# Shaping a minibinder against a nuclear transport factor 2 family protein

The starting design was a helical minibinder of 82 residues, modelled against a nuclear transport factor 2 family protein from Thalassobaculum sp.

Target sequence: MSGDHDYRWIAEAYVSAFNGRDLERLAALFTETVSLRDWSLDVHGREAVLQANRDMFAATESIEASILKSVVEDRTVVLELVIVVNRTERLAVVDVLEFDASGRLLAIRAYKS

Starting binder: NPGNVSPEERRELIRMLIRALRRLGADPDALPQEVVKFLGRIVRRIGDDRVEDLTRRAFVAFFAGDHEEGDRLLRELEAQMN

Predicted starting complex, target first:
Amino acid sequence: MSGDHDYRWIAEAYVSAFNGRDLERLAALFTETVSLRDWSLDVHGREAVLQANRDMFAATESIEASILKSVVEDRTVVLELVIVVNRTERLAVVDVLEFDASGRLLAIRAYKS
Amino acid sequence: NPGNVSPEERRELIRMLIRALRRLGADPDALPQEVVKFLGRIVRRIGDDRVEDLTRRAFVAFFAGDHEEGDRLLRELEAQMN
């Protein structure tokens, strides 16, 4: 695993930015061509992915992701998450994060049980 | 392997980690990818799992704006120099 690009650390930073609802920090982690696909969305491009996050933050009173486990292979990080929405709904989610060589996100794919 | 650095070099490398993490905490616009690349190089040179764990957690804390936790982790890193 490349030591110059610690993708697990950046994946944790991504989750922390998400939990902080911090669109500027999220944007710093995205490539221009980043894509987000989950059970509701399939959007492409940095502005579209930021807008999807903005819309989700606006639609939720709170949303917090906790990492239960992470697995790294090359530039891919898989995160097993628990996401708590509005402090009541718990989702079991797996995120697959694909990074470019510089450590920016190319793709976010999320799957719930 | 962690056995390839002298105690003096290890202390200097830890000082470099602390300096970089403090800069990240003071400048939230720093590019996290470049900071992680720098920290990772130093941590691998040291080859110490505890130093690596503390550095990672401090990076995440400062990136999240949690300065109290970040500062606490820096003190734990300083303790690793001794």

The binder sat on the target with its second and third helices. From helix 2, V36 touched target D6, W9 and I10, and Q33 reached target S102, G103 and R104. Binder L39, T55, R56 and F59 gathered around target W9, while binder F63 lay against target A13, R25 and L29.

All structures and effects described here came from calculation, with no laboratory measurement. Each design was made from, and compared with, the best one so far, called the parent sequence.

## The helices facing target W9 and I10

The first design combined G40E and V43P in helix 2. Binder G40 had no stable target contact, and V43 only grazed target W9. The pair was predicted to impair binding severely, and no reliable bound structure emerged. Proline lacks a backbone amide hydrogen and may have disrupted the helix, although the added glutamate could also have been responsible.

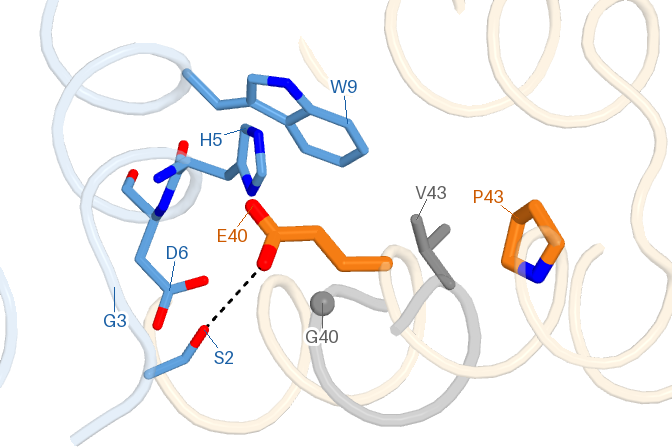
G40E and V43P near target H5, D6 and W9, with old side chains in gray, new ones in orange and target residues in blue. These views use one predicted model apiece and draw its polar contacts as dashes; the discussion ignores those that don't recur across predictions.

G25A and V36A came next. Binder G25, in helix 1, made no lasting contact with the target, whereas V36 rested on target D6, W9 and I10. Predicted affinity rose, and this design became the parent sequence. A25 stayed clear of the target, A36 only brushed the valine's former partners, and binder F59 gained contact with target I10. The smaller side chain may have let the helices settle closer, but an internal effect of A25 could not be excluded.

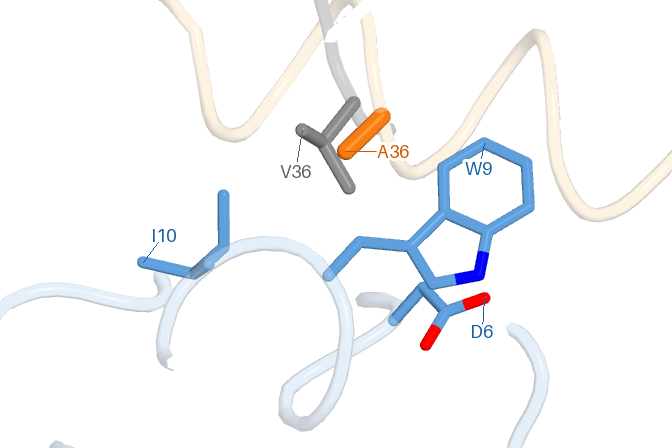
V36A beside target D6, W9 and I10.

L39M and F59L changed two binder residues that lay against target W9, with F59 also touching target I10. The result was a large predicted loss, with no dependable placement of the binder. Both replacements were hydrophobic, which suggested that shape mattered here as well as hydrophobicity: leucine cannot reproduce a broad aromatic face.

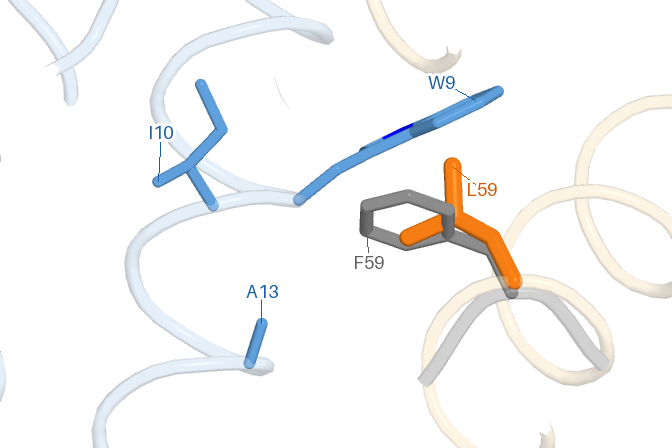
F59L beside target W9, I10 and A13.

## Helix 2 and the region around target G103

In the parent sequence, binder P32 lightly touched target I10 and L29, and A36 lightly touched target D6, W9 and I10. With P32M and A36F, the modelled interface deteriorated. M32 settled on target L29, and F36 reached target I10, S102 and G103. However, binder Q33 lost its contact with target G103, including a hydrogen bond to the backbone. The bulky ring had probably intruded on the glutamine's space.

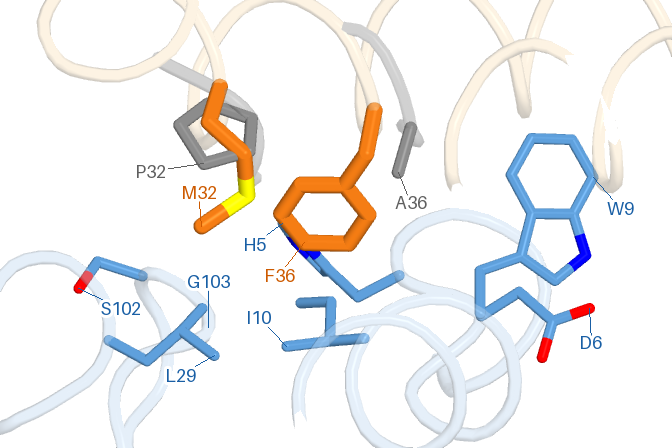
A36F and P32M among target W9, I10, L29, S102 and G103.

Q33E was then paired with V60Y. Besides making that hydrogen bond, binder Q33 lay against target I10, S102 and G103, while V60 touched target E12. This design was computed to be strongly unfavorable and yielded no trustworthy complex. Glutamate resembles glutamine in shape, but it cannot donate a hydrogen bond and would bring negative charge near target D6. The large tyrosine offered another possible explanation.

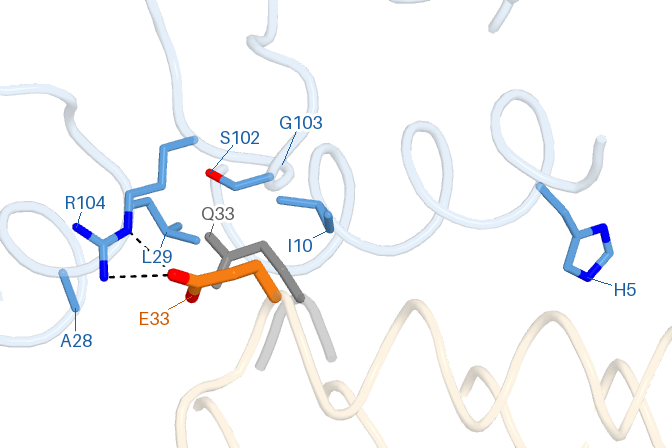
Q33E near target I10, S102, G103 and R104.

Q33N and F59Q altered the binder's link to target G103 together with its ring against target W9 and I10. Predicted affinity fell sharply, and the binder's position became uncertain. Asparagine kept the amide but may have been too short to reach the target backbone, while glutamine put a polar group into a hydrophobic contact.

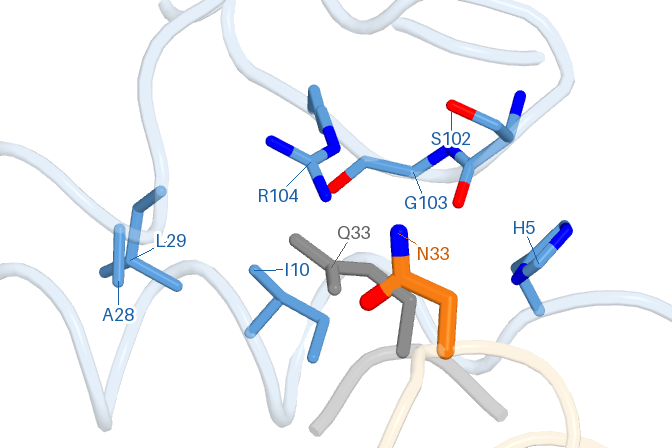
Q33N laid onto the parent's pose, near target I10, S102 and G103.

## Helix 3 along the target helix

A36V restored the original valine and was combined with A64L. Binder A36 had skimmed target D6, W9 and I10, and A64 had skimmed target S16 and R25. The combination gave a predicted loss. L64 contacted target S16, A17 and R25, and V36 pressed on target D6 and W9. Binder Q33 shifted from target G103 toward D6 and Y7, and binder F59 lost target I10. That reversed the earlier gain at F59, suggesting that valine held the helices in a poorer position.

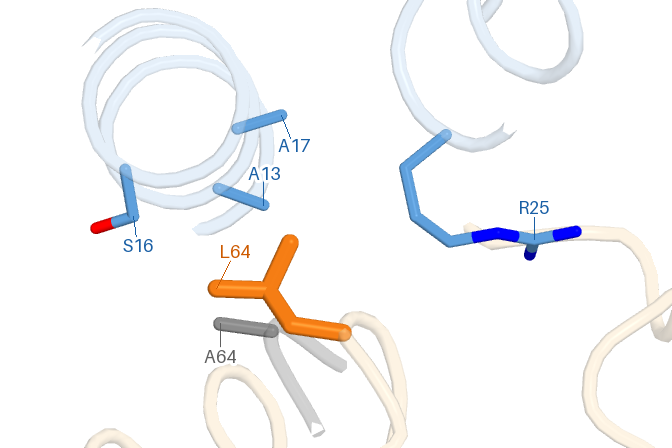
A64L beside target A13, S16, A17 and R25.

E34N and E52L removed two negative charges from the binder. E34 had no persistent target contact, and E52 just reached target W9. The mutations were predicted to impair binding. N34 remained away from the target, and L52 touched W9 as lightly as the glutamate had, so the contacts did not explain the result.

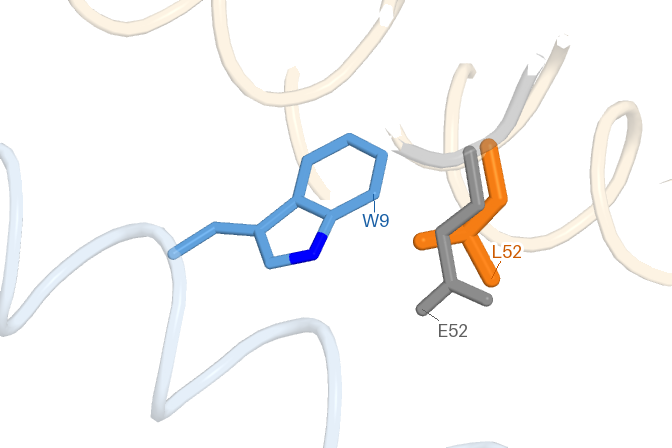
E52L beside target W9.

The next design carried R56I and F59L. Binder R56 lay across target W9 and E12 and formed a salt bridge with E12, while F59 covered target W9 and I10. The modelled interface deteriorated badly, leaving no credible bound arrangement. Isoleucine could not supply the salt bridge, but F59L had already appeared in another large predicted loss, so the arginine's own contribution remained uncertain.

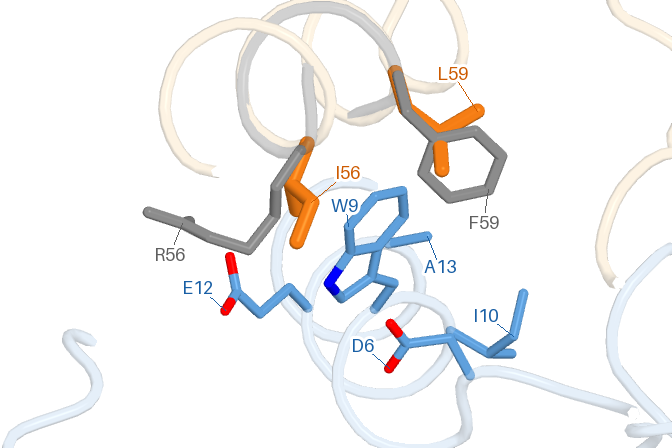
R56I and F59L laid onto the parent's pose, near target W9, I10 and E12.

## Helix 2 and the target's N-terminal region

E34N appeared again, now with R44L. Binder E34 had no regular partner on the target, whereas R44 touched target G3 and hydrogen-bonded to its backbone. A large predicted loss followed. N34 again made no contact, L44 lay on target H5, and binder E52 gained a hydrogen bond to H5. Binder Q33 lost its bond to target G103. Leucine cannot replace arginine's polar contact, so the binder may have shifted, though E34N could have contributed.

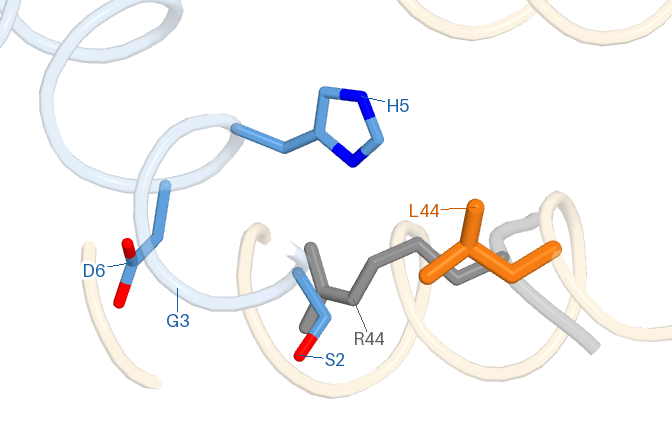
R44L near target S2, G3, H5 and D6.

A36G and R41K changed two light contacts, those of binder A36 with target D6, W9 and I10 and of binder R41 with target G3. Predicted affinity dropped steeply. G36 no longer reached I10, K41 had no stable partner, and the hydrogen bond from binder Q33 to target G103 disappeared. Glycine may have loosened the helix, implying a limit to how small this position could usefully be.

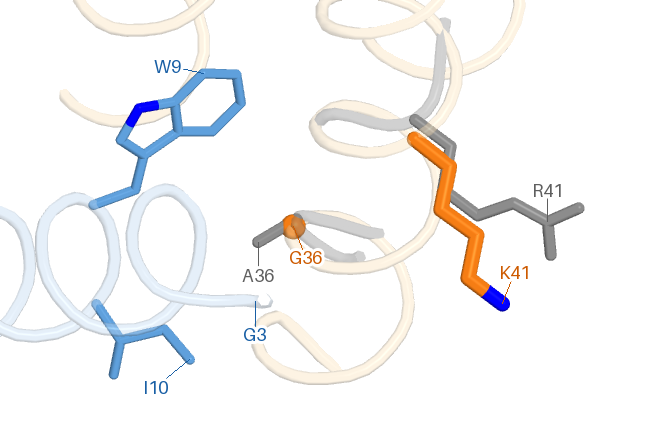
A36G and R41K near target G3, W9 and I10.

Q33L and T55Y replaced the binder glutamine that bonded to target G103 and a threonine resting on target W9. The pair was computed to be highly unfavorable, and the binder could not be placed with confidence. A leucine side chain cannot hydrogen-bond, and tyrosine may have crowded the already surrounded tryptophan.

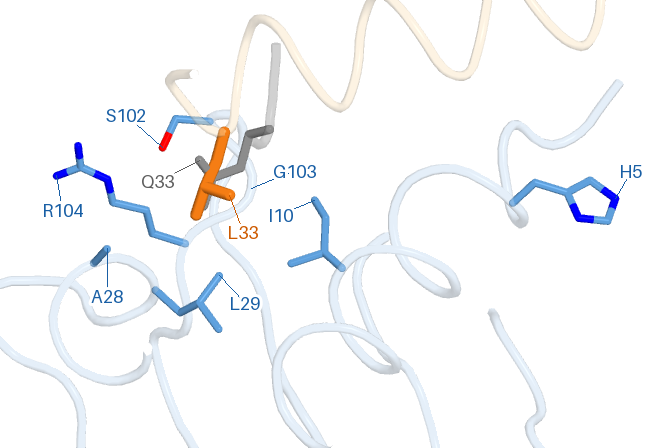
Q33L near target I10, S102, G103 and R104.

Q33K was tried with R41N. Binder Q33 had contacted target I10, S102 and G103, and R41 had grazed target G3. These mutations were predicted to impair binding greatly. K33 formed a salt bridge with target D6 and touched target Y7, I10, A101, S102 and G103, but it lacked the backbone hydrogen bond. N41 made no lasting contact. Binder F59 lost target I10, and binder F63 lost its packing against target R25. The new charge pair may have drawn the binder out of position.

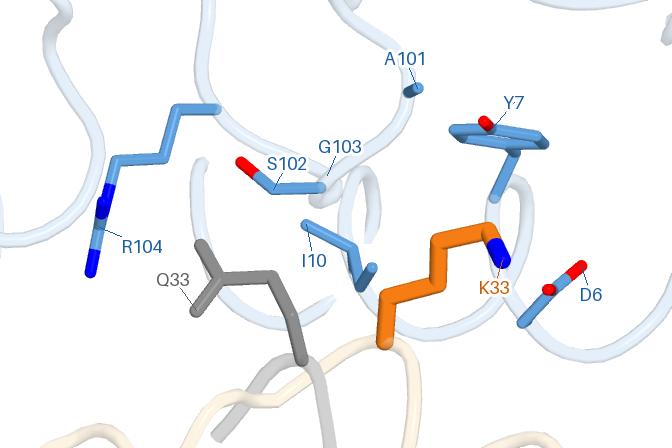
Q33K among target D6, Y7, I10, S102 and G103.

## The hydrophobic face of helix 3 and its surroundings

E34D changed a binder residue without stable target contacts, and the accompanying F59M replaced the ring against target W9 and I10. The modelled interface deteriorated markedly. D34 stayed off the target, and M59 kept W9 but missed I10. Binder P32 and V60 gained contact with target A13, while binder Q33 lost its bond to target G103. A flexible methionine probably filled the space less well than the ring.

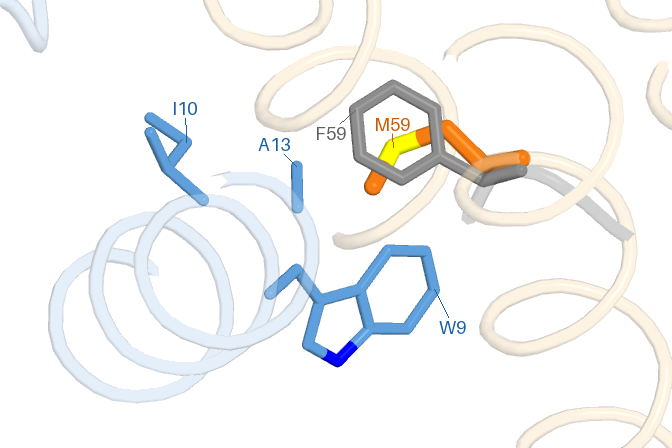
F59M beside target W9, I10 and A13.

F38H was combined with A64M. Binder F38 had no sustained target contact, and A64 only brushed target S16 and R25. The pair was predicted to improve binding and became the new parent sequence. H38 remained clear of the target, M64 lay against target S16, A17 and R25, and binder E52 now packed against and hydrogen-bonded to target W9. Methionine plausibly extended the interface without disturbing it. Leucine had reached the same residues in a design with a predicted loss, but alongside A36V, so neither methionine's advantage nor the role of H38 was isolated.

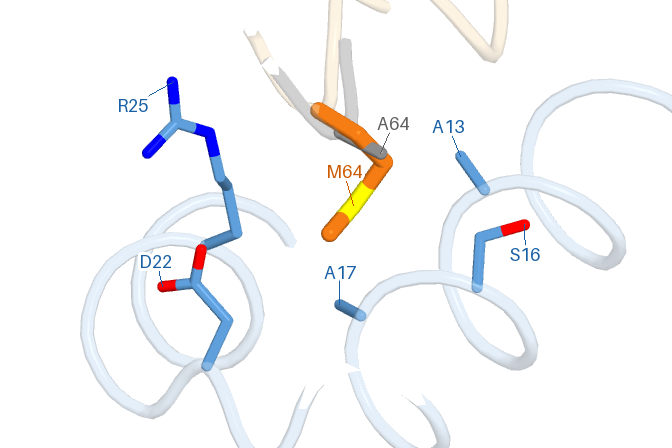
A64M beside target S16, A17, D22 and R25.

L39V and F59Y were made on this parent sequence, where both binder residues touched target W9 and F59 also touched target I10. Predicted affinity fell substantially. V39 and Y59 both retained W9, but Y59 missed I10, and binder Q33 lost its hydrogen bond to target G103. The added hydroxyl may have fitted poorly in this hydrophobic spot, or the shorter valine may have altered the packing.

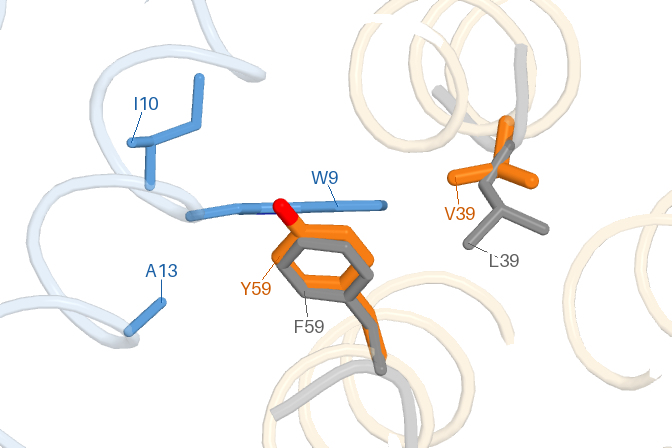
F59Y and L39V beside target W9, I10 and A13.

## What the target wants from a binder

The best design carried G25A, V36A, F38H and A64M. Its interface was modelled with confidence, and its predicted binding was far better than that of the starting design.

Final binder: NPGNVSPEERRELIRMLIRALRRLAADPDALPQEVAKHLGRIVRRIGDDRVEDLTRRAFVAFFMGDHEEGDRLLRELEAQMN

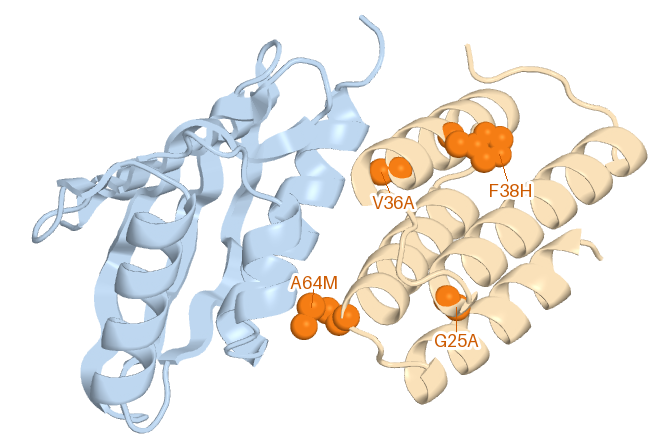
The whole final complex, with the target in pale blue, the binder in pale orange and the side chains that differ from the start as orange spheres.

The predictions favored close packing around target W9 by binder L39, T55, R56 and F59, with phenylalanine at 59 also reaching target I10. They favored glutamine at binder position 33, bonded to the backbone of target G103. Every design that replaced F59 or Q33 suffered a large predicted loss, although each also carried a second mutation. Binder position 36 appeared best suited to alanine, which was small enough to leave room yet still supported a helix.

Around this center, the favored design kept binder R56 paired with target E12, E52 hydrogen-bonded to target W9, and R44 against target H5. Farther along helix 3, binder V60 covered target E12 and A13, F63 lay on target A13, R25 and L29, and the long, flexible M64 reached target S16, A17 and R25.

The predictions argued against proline within helix 2, glycine or bulky side chains at binder position 36, and new contacts gained at the expense of the hydrogen bond to target G103 or the packing on target I10.